The target is a Crp/Fnr family transcriptional regulator from Caulobacter.

Target sequence: MTLAFAKFDPPPSPTLVPAGVSIRRATGEEIFAQGEAVDTVYQLLAGAVRTYRLLGDGRRHVCDFHVPGDVLGLEPGGEYACSAEGMTDVIMLAIPVATLRRLSAHDPLLGQRLLSIASHGLQRSQNHATMLARLGAVERVAAFLIDFAQRFDADDEFDLPMTRQDIADYLGLTIHTVSRTLSHLQDQGLIDARASRRVRLRRQDELLGLCA

Starting minibinder sequence: GLTVEEAALIVQSVVEARGYTPEFRLTKSPDHFVVMVKFEVGGKTYIIAFHAEPKGKEMEVTPVPNSAKILTDDVKAIAEESARKIAEEYRRKQ

In silico complex, binder last:
């Protein structure tokens, strides 16, 4: 009996390569650590991941939040630049770097895709740097909420898988400033954030206007 | 034991019993499998990945949603019931 086991072609995000092993990590479980030798590239298939690095003084900077389809651990150097861990339970495709290099040498479309992935990652890092250099707290929080909702395919109302401290470390703000800013946006009727992890974007056009 | 195709049939039965139409992506590895299901509820697309790994006589089945969308009661029920039924069928076959 041939049931309708149709593959998602092309959605959701297609797997990077047919080689590799799916793995699971629990919430809070480490995927890879800053400073470890790069031997594996990961594609997030389900769940959400944070990447972060520890600074010389012990403070944490969150580099980014990652959504299904994202590729992690694609490093120019020999060591992971950030640590990665699940914000939720996650399912990932684990691809040995040697395998990825071999496949890309014989598949120009894979090579083009890897370049596109790396270029997009660079663009996100440049945008993040601009945000940290030029935007105030209200603008940063508003930009984060809009960006996250778009990237994680959210409706106007969605759950945040990260803590207030994670958001603070991503935006270069204190946890108190993040909380006050969320309350400020709520008092202005731009969001509803009274539930602990739940946010509703009420006036997206006005929220976008703040991030101009 | 339980195959990824058999697990997908279980998920299909659960989803169809609630009136929705599933699409699947199945991933098999030597010591576990993943059933990823896509269906629409109220015009919104939901995707859930079920990671299933044998742990002795039990199978640990972990449902993982694929977006930040608020899960409706039906979607939560599908996730919970599918995971439970996959684990029960694995145990039955032991």
């Amino acid at each position: 009996m041939t049931l309708a086991f149709a593959k998602f072609d092309p959605p959701p995000s297609p797997t990077l390569v047919p080689a590799g092993v799916s793995i699971r990590r629990a919430t809070g479980e480490e995927i890879f650590a800053q400073g470890e030798a790069v031997d594996t590239v990961y594609q997030l298939l389900a769940g959400a991941v944070r990447t972060y690095r520890l600074l010389g003084d012990g403070r944490r900077h969150v580099c980014d939040f990652h959504v299904p389809g994202d590729v992690l651990g694609l490093e120019p150097g020999g060591e992971y630049a950030c640590s990665a861990e699940g914000m939720t339970d996650v399912i990932m495709l684990a691809i040995p770097v040697a395998t990825l290099r071999r496949l890309s040498a014989h598949d120009p479309l894979l090579g083009q895709r890897l370049l596109s992935i790396a270029s997009h990652g660079l663009q996100r890092s440049q945008n993040h740097a601009t945000m940290l250099a030029r935007l105030g707290a209200v603008e940063r929080v508003a930009a984060f909420l809009i960006d996250f909702a778009q990237r994680f395919d959210a409706d106007d109302e969605f759950d945040l898988p990260m803590t207030r401290q994670d958001i603070a470390d991503y935006l270069g703000l204190t946890i108190h400033t993040v909380s006050r800013t969320l309350s400020h946006l709520q008092d202005q009727g731009l969001i509803d954030a009274r539930a602990s992890r739940r946010v509703r974007l009420r006036r997206q056009d006005e929220l976008l206007g703040l991030c101009a | 034991g339980l195959t990824v195709e058999e697990a997908a049939l279980i998920v299909q039965s659960v989803v169809e019993a609630r009136g929705y139409t599933p699409e699947f992506r199945l991933t098999k590895s030597p010591d576990h499998f993943v059933v990823m299901v896509k269906f629409e509820v109220g015009g919104k697309t939901y995707i859930i990945a079920f990671h299933a790994e044998p742990k002795g006589k039990e199978m640990e089945v972990t449902p993982v949603p694929n977006s930040a969308k608020i899960l409706t009661d039906d979607v939560k029920a599908i996730a919970e019931e599918s995971a439970r039924k996959i684990a029960e069928e694995y145990r039955r076959k032991q």

All structures and outcomes below are computed predictions, and none has been tested experimentally.

## Mutant 1: S67R

Problem: Binder loop residue Ser67 grazes target Phe152 and Asp153. With the starting design as the parent, what does S67R do?

Solution: The mutant ranks lower, and the parent stays. No reliable pose emerges, so contacts cannot explain the result; a long, charged side chain may fit poorly here.

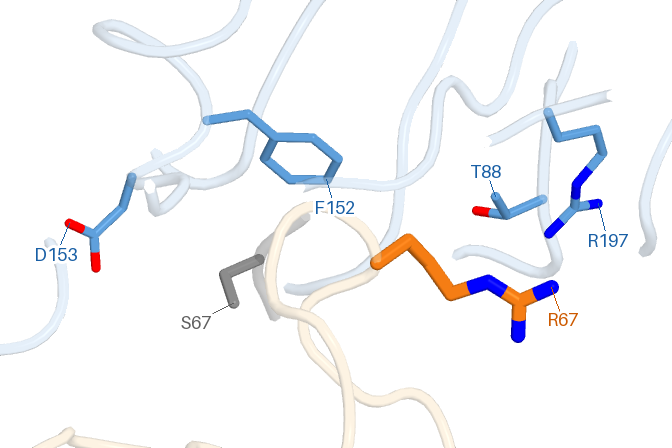
S67R with target Thr88, Phe152, Asp153 and Arg197 in blue, the old side chain in gray and the new one in orange. Dashes in these pictures mark polar contacts in a single prediction; only those that persist from model to model count as bonds in the text.

## Mutant 2: Q12M and I70M

Problem: Gln12, on the binder's first helix, brushes target Leu3 and Phe5, while loop residue Ile70 rests against target Glu157, Phe158, Asp159 and Arg198. What if both become methionine?

Solution: Predicted affinity falls sharply, and the pair is dropped. The model cannot place this mutant with confidence, and either mutation could be responsible.

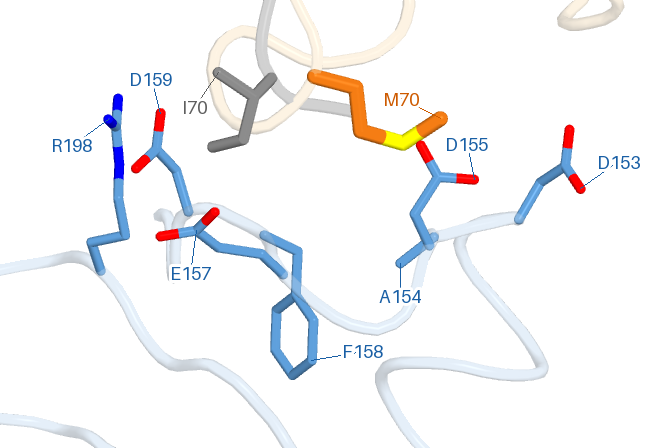
I70M with target residues including Glu157, Phe158, Asp159 and Arg198.

## Mutant 3: H32Y and E60M

Problem: His32, on binder strand 2, hydrogen-bonds to the backbone and side chain of target Ser22. Glu60, on strand 4, forms a salt bridge with target Arg24. How do H32Y and E60M fare?

Solution: The mutant underperforms in silico and is set aside. Tyr32 lies against target Ser22 but keeps only the backbone bond, and Met60 hardly reaches target Arg24. Losing either polar interaction could account for the decline.

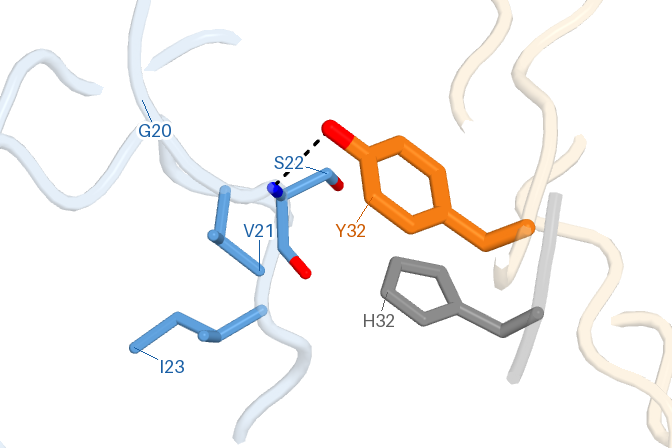
H32Y with target Gly20, Val21, Ser22 and Ile23.

## Mutant 4: K38R and S67P

Problem: Lys38, on binder strand 2, leans on target Phe8, and Ser67 grazes target Phe152 and Asp153. What follows from K38R and S67P?

Solution: Predicted affinity rises sharply, and this mutant becomes the parent. Arg38 contacts target Phe8 and Asp9 and hydrogen-bonds to the backbone of target Lys7. Pro67 nestles among target Gly47, Thr88, Phe152 and Pro161. Proline plausibly stiffens the loop while filling a largely nonpolar patch, though the two contributions are not separated.

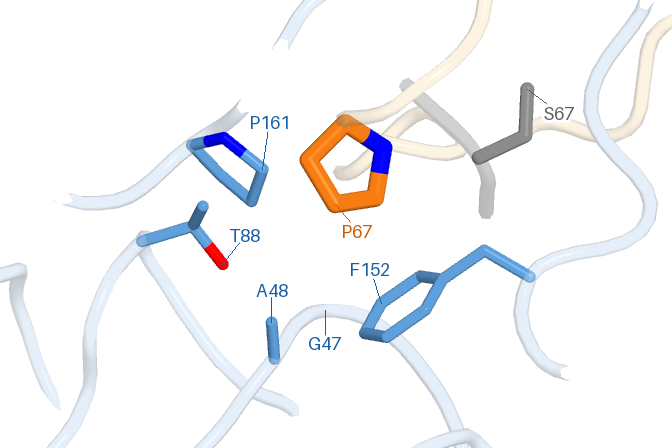
S67P with target Gly47, Ala48, Thr88, Phe152 and Pro161.

## Mutant 5: F24M and L26F

Problem: On binder strand 1, Phe24 skims target Ala4, Phe5 and Ala6, and Leu26 sits against target Phe5. What do F24M and L26F do?

Solution: The ranking is essentially unchanged, so the parent stays. Both new side chains meet target Phe8, while binder Met36 loses that contact. One hydrophobic arrangement seems to substitute for another.

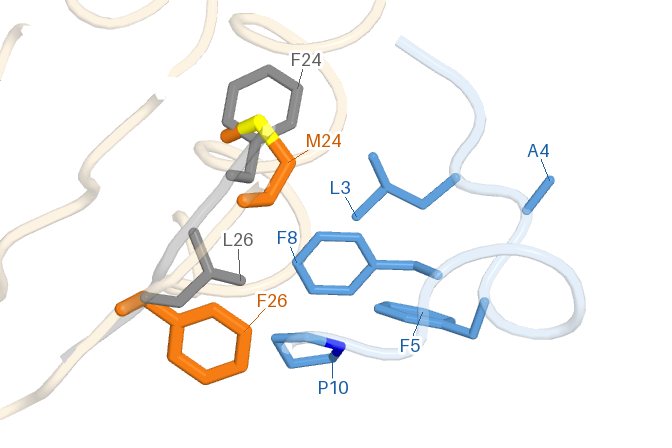
F24M and L26F with target Leu3, Ala4, Phe5, Phe8 and Pro10.

## Mutant 6: A68G

Problem: Binder loop residue Ala68 touches target Phe148 and Phe152 and shares a backbone hydrogen bond with target Asp159. What happens when A68G removes its methyl group?

Solution: Predicted affinity holds about steady, and the parent is retained. Gly68 gives up both aromatic contacts but keeps the backbone bond, suggesting that the methyl group is dispensable.

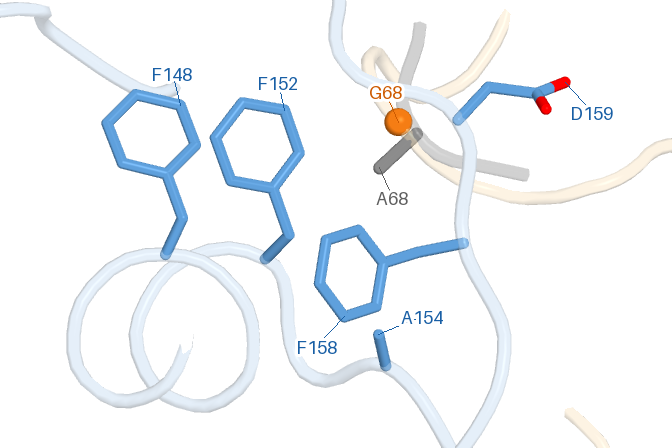
A68G with target Phe148, Phe152, Ala154, Phe158 and Asp159.

## Mutant 7: R25Q

Problem: Arg25, on binder strand 1, hydrogen-bonds to the target backbone at Pro12 and Ser13. How does R25Q compare?

Solution: It ranks about level with the parent and is not kept. Gln25 settles against target Phe8, which may offset the lost bonds.

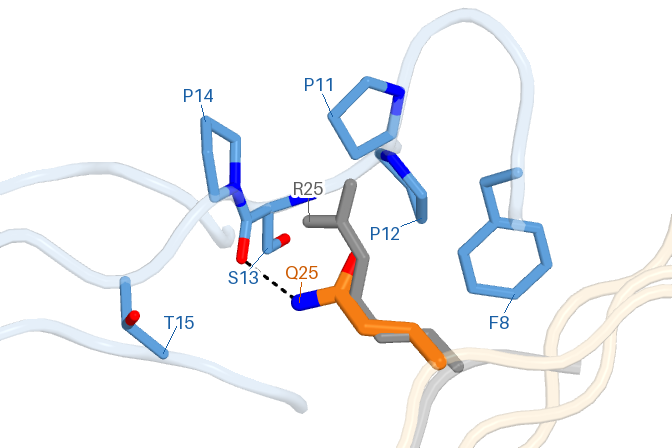
R25Q with target Phe8 and Pro11 through Thr15.

## Mutant 8: T62Y and A68R

Problem: Thr62, on binder strand 4, contacts target Arg24 and Asp89, hydrogen-bonding to the arginine. Binder Ala68 meets target Phe148, Phe152 and Asp159. What do T62Y and A68R bring?

Solution: The pair is predicted to destabilize the complex severely and is discarded. There is no dependable pose to inspect. Both side chains are much larger, so crowding at either site is plausible.

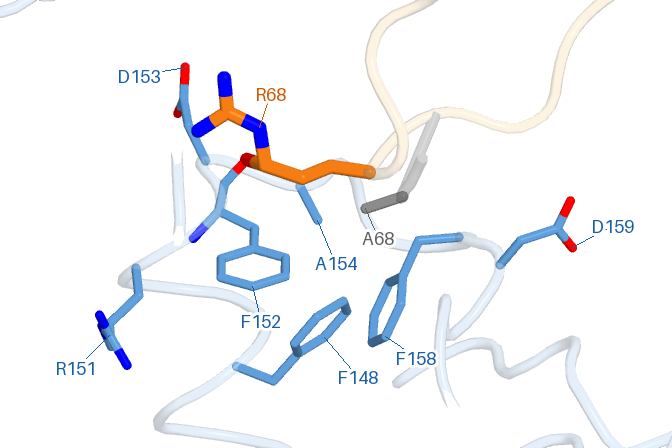
A68R with target residues including Phe148, Arg151, Phe152 and Asp159.

## Mutant 9: V34N and N66A

Problem: Val34, on binder strand 2, rests on target Ile91, and loop residue Asn66 hydrogen-bonds to the backbone of target Phe152. Where do V34N and N66A rank?

Solution: The mutant ranks far lower, leaving the parent in place. Asn34 still meets target Ile91 and adds a hydrogen bond to target Ser22, but Ala66 makes no lasting contact, and binder Ser29 loses its bonds to Ser22. The cost may lie in those lost bonds or in placing an amide against a hydrophobic residue.

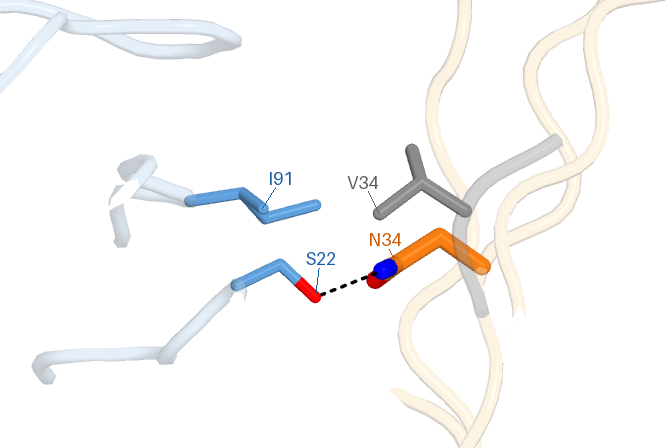
V34N with target Ser22 and Ile91.

## Mutant 10: E23F and A68E

Problem: Glu23, on binder strand 1, touches target Ala6, while binder Ala68 adjoins target Phe148, Phe152 and Asp159. What about E23F with A68E?

Solution: This mutant underperforms badly in silico and is dropped. Its placement is uncertain, as is the cause. Glutamate may be unwelcome beside two aromatic rings and an aspartate, but E23F could also contribute.

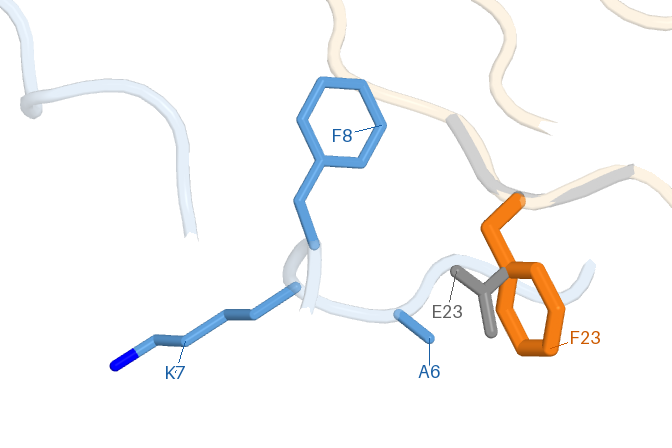
E23F with target Ala6, Lys7 and Phe8.

## Mutant 11: L9F and A49S

Problem: Leu9, on the binder's first helix, contacts target Met1 and Leu3. Ala49, on strand 3, lightly touches target Ala46 and Ile91. How do L9F and A49S perform?

Solution: They are predicted to impair binding greatly, so neither is kept. Without a trustworthy pose, the effect of extra bulk at position 9 cannot be told from that of a hydroxyl facing nonpolar residues at 49.

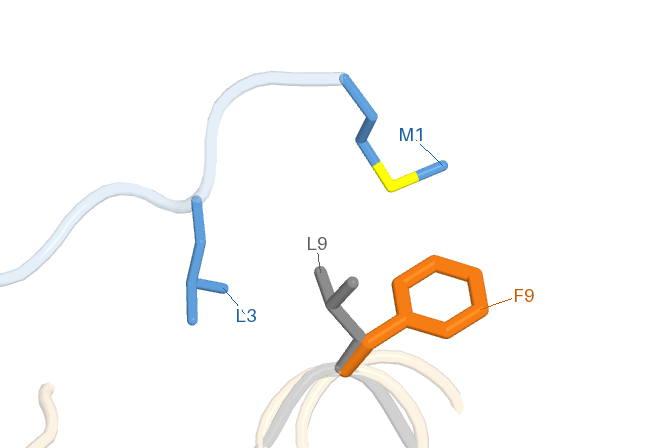
L9F with target Met1 and Leu3.

## Mutant 12: R25Q and H51F

Problem: Binder Arg25 bonds to the backbone of target Pro12 and Ser13, and His51, on strand 3, lies against target Arg24 and Ile91. What does R25Q do alongside H51F?

Solution: Predicted affinity hardly moves, and the parent stays. Gln25 touches target Pro11, while Phe51 keeps the histidine's partners and adds target Ile23. Since R25Q alone is neutral, position 51 appears to accept either ring.

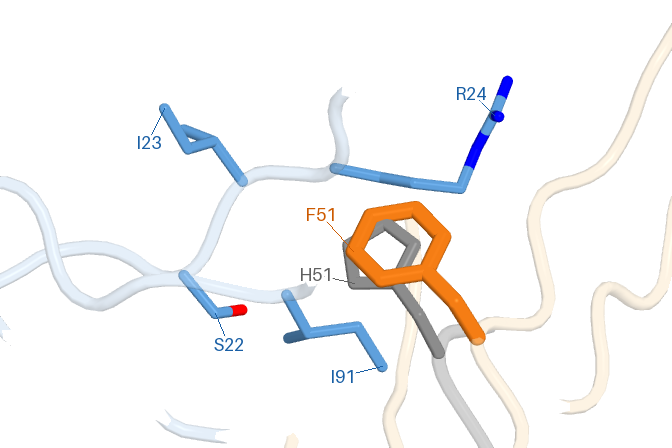
H51F with target Ser22, Ile23, Arg24 and Ile91.

## Mutant 13: T27I and A68G

Problem: Thr27, on binder strand 1, has no persistent target contact, whereas Ala68 meets target Phe148, Phe152 and Asp159. What results from T27I with A68G?

Solution: The mutant outperforms the parent in silico and replaces it. Ile27 brushes target Ser22 and Leu45, and Gly68 keeps its backbone bond. Elsewhere, binder Lys44 regains a salt bridge with target Asp155. A68G alone is neutral, which points to Ile27 or the combination, though such light contacts do not fully explain the gain.

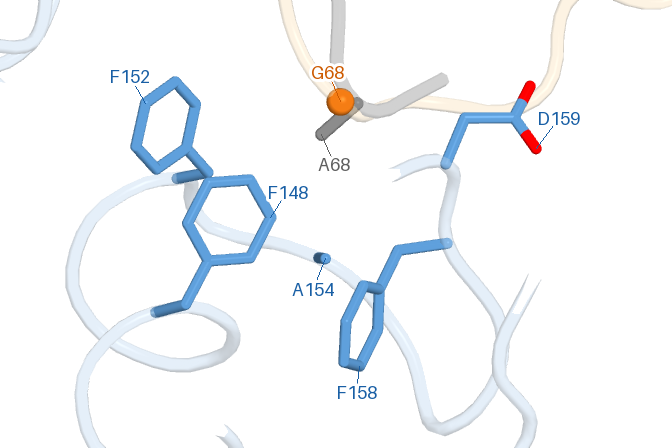
A68G with target residues including Phe148, Phe152 and Asp159.

## Mutant 14: M36F and A49W

Problem: Met36, on binder strand 2, sits against target Pro10 and Leu45, and binder Ala49 just reaches target Ala46 and Ile91. How do M36F and A49W compare?

Solution: Predicted affinity falls steeply, and both are discarded. Trp49 contacts target Leu45, Ala46 and Ile91 and hydrogen-bonds to the Leu45 backbone. However, Phe36 finds no stable partner, and binder strand 1 loses contacts with target Ala6 and Phe8. The added bulk may displace the target's N-terminal segment.

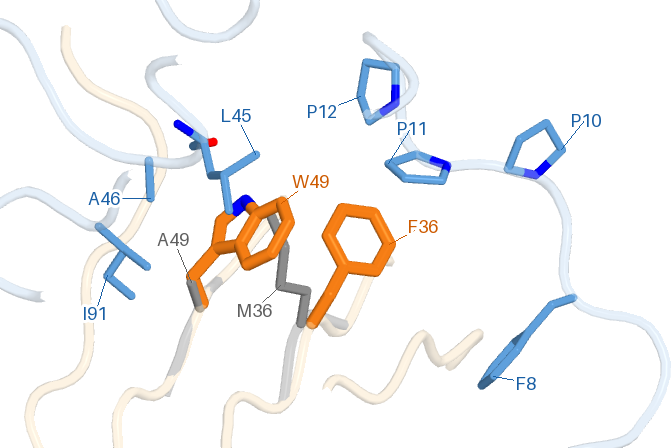
M36F and A49W with target residues including Phe8, Pro10, Leu45, Ala46 and Ile91.

## Mutant 15: H32N

Problem: Binder His32 hydrogen-bonds to both the backbone and side chain of target Ser22. What does H32N change?

Solution: It is predicted to improve binding, and the mutant becomes the parent. Asn32 preserves both bonds. Nearby, binder Ser29 regains its bond to the Ser22 backbone, and binder Ile27 and Pro30 settle on target Leu45 and Val21, respectively. The compact amide probably allows a closer fit, unlike the bulky tyrosine of mutant 3.

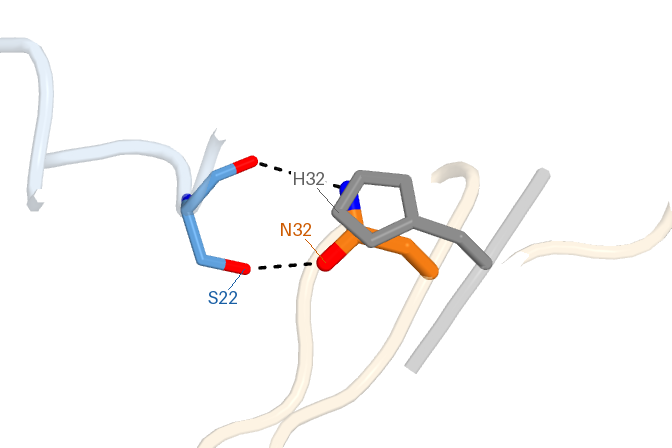
H32N with target Ser22.

## Mutant 16: R38V

Problem: In this parent, binder Arg38 leans on target Phe8. What is the effect of R38V?

Solution: The two rank about equally, so arginine stays. Val38 contacts target Pro12 instead. Position 38 apparently needs no charge, hinting that Pro67 matters more in mutant 4, although the backgrounds differ.

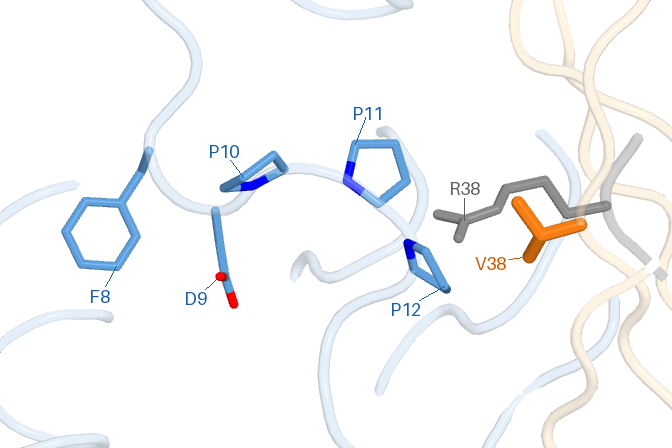
R38V with target Phe8 through Pro12.

## Mutant 17: F24Q and I47V

Problem: Binder Phe24 now rests on target Phe5, while Ile47, on strand 3, has no consistent target partner. How do F24Q and I47V fare?

Solution: The mutant roughly matches the parent in silico and is not adopted. Gln24 loses steady contact, and Val47 reaches target Pro11. The changes may cancel, or both positions may matter little.

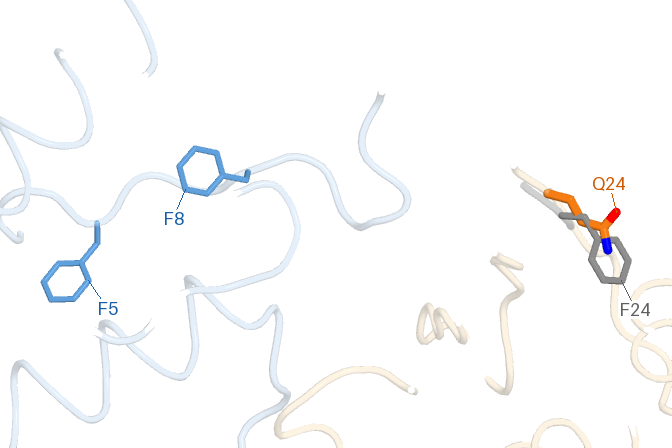
F24Q with target Phe5 and Phe8.

## Mutant 18: I70V

Problem: Binder Ile70 lies against target Glu157, Phe158 and Arg198. What happens when I70V trims it by one carbon?

Solution: Predicted binding is about the same, and the parent stays. Val70 keeps the same partners, so a smaller branched side chain seems sufficient.

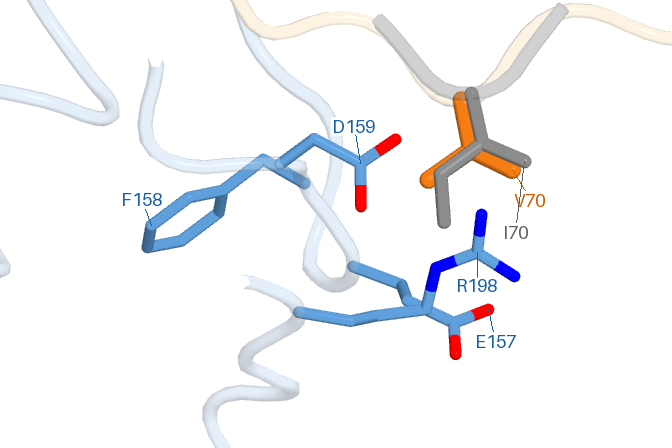
I70V with target Glu157, Phe158, Asp159 and Arg198.

## What the predictions favor

Mutant 15 is the best design overall. It carries T27I, H32N, K38R, S67P and A68G, ranks far higher than the start, and has a confidently predicted interface.

Final sequence: GLTVEEAALIVQSVVEARGYTPEFRLIKSPDNFVVMVRFEVGGKTYIIAFHAEPKGKEMEVTPVPNPGKILTDDVKAIAEESARKIAEEYRRKQ

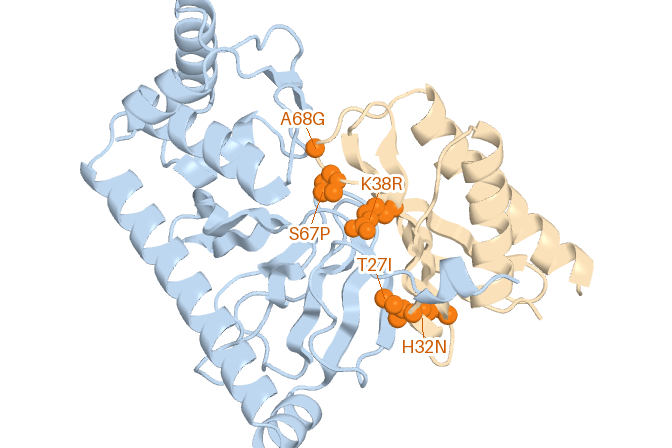
The final complex, with the target in pale blue, the binder in pale orange and side chains that differ from the start as orange spheres.

In the binder's loop, the predictions favor proline at 67 against target Gly47 and Phe152, and glycine or alanine at 68, bonded through its backbone to target Asp159. Isoleucine or valine suits position 70, beside target Phe158.

Along the binder's sheet, they favor compact hydrogen-bonding residues, Asn32 and Ser29, facing target Ser22. The best design also sets nonpolar Ile27 and Val34 against target Leu45 and Ile91, and surrounds target Arg24 with Glu60, Thr62 and a ring at 51. Binder positions 24, 25, 26, 38 and 47, near the target's N-terminal segment, tolerate the substitutions tried.

The predictions disfavor arginine at 67. Other warnings come from paired mutations and are less certain: large or charged residues at binder position 68, bulky aromatics at 9, 23, 32, 36, 49 or 62, a polar residue at 34, and loss of the Glu60 salt bridge.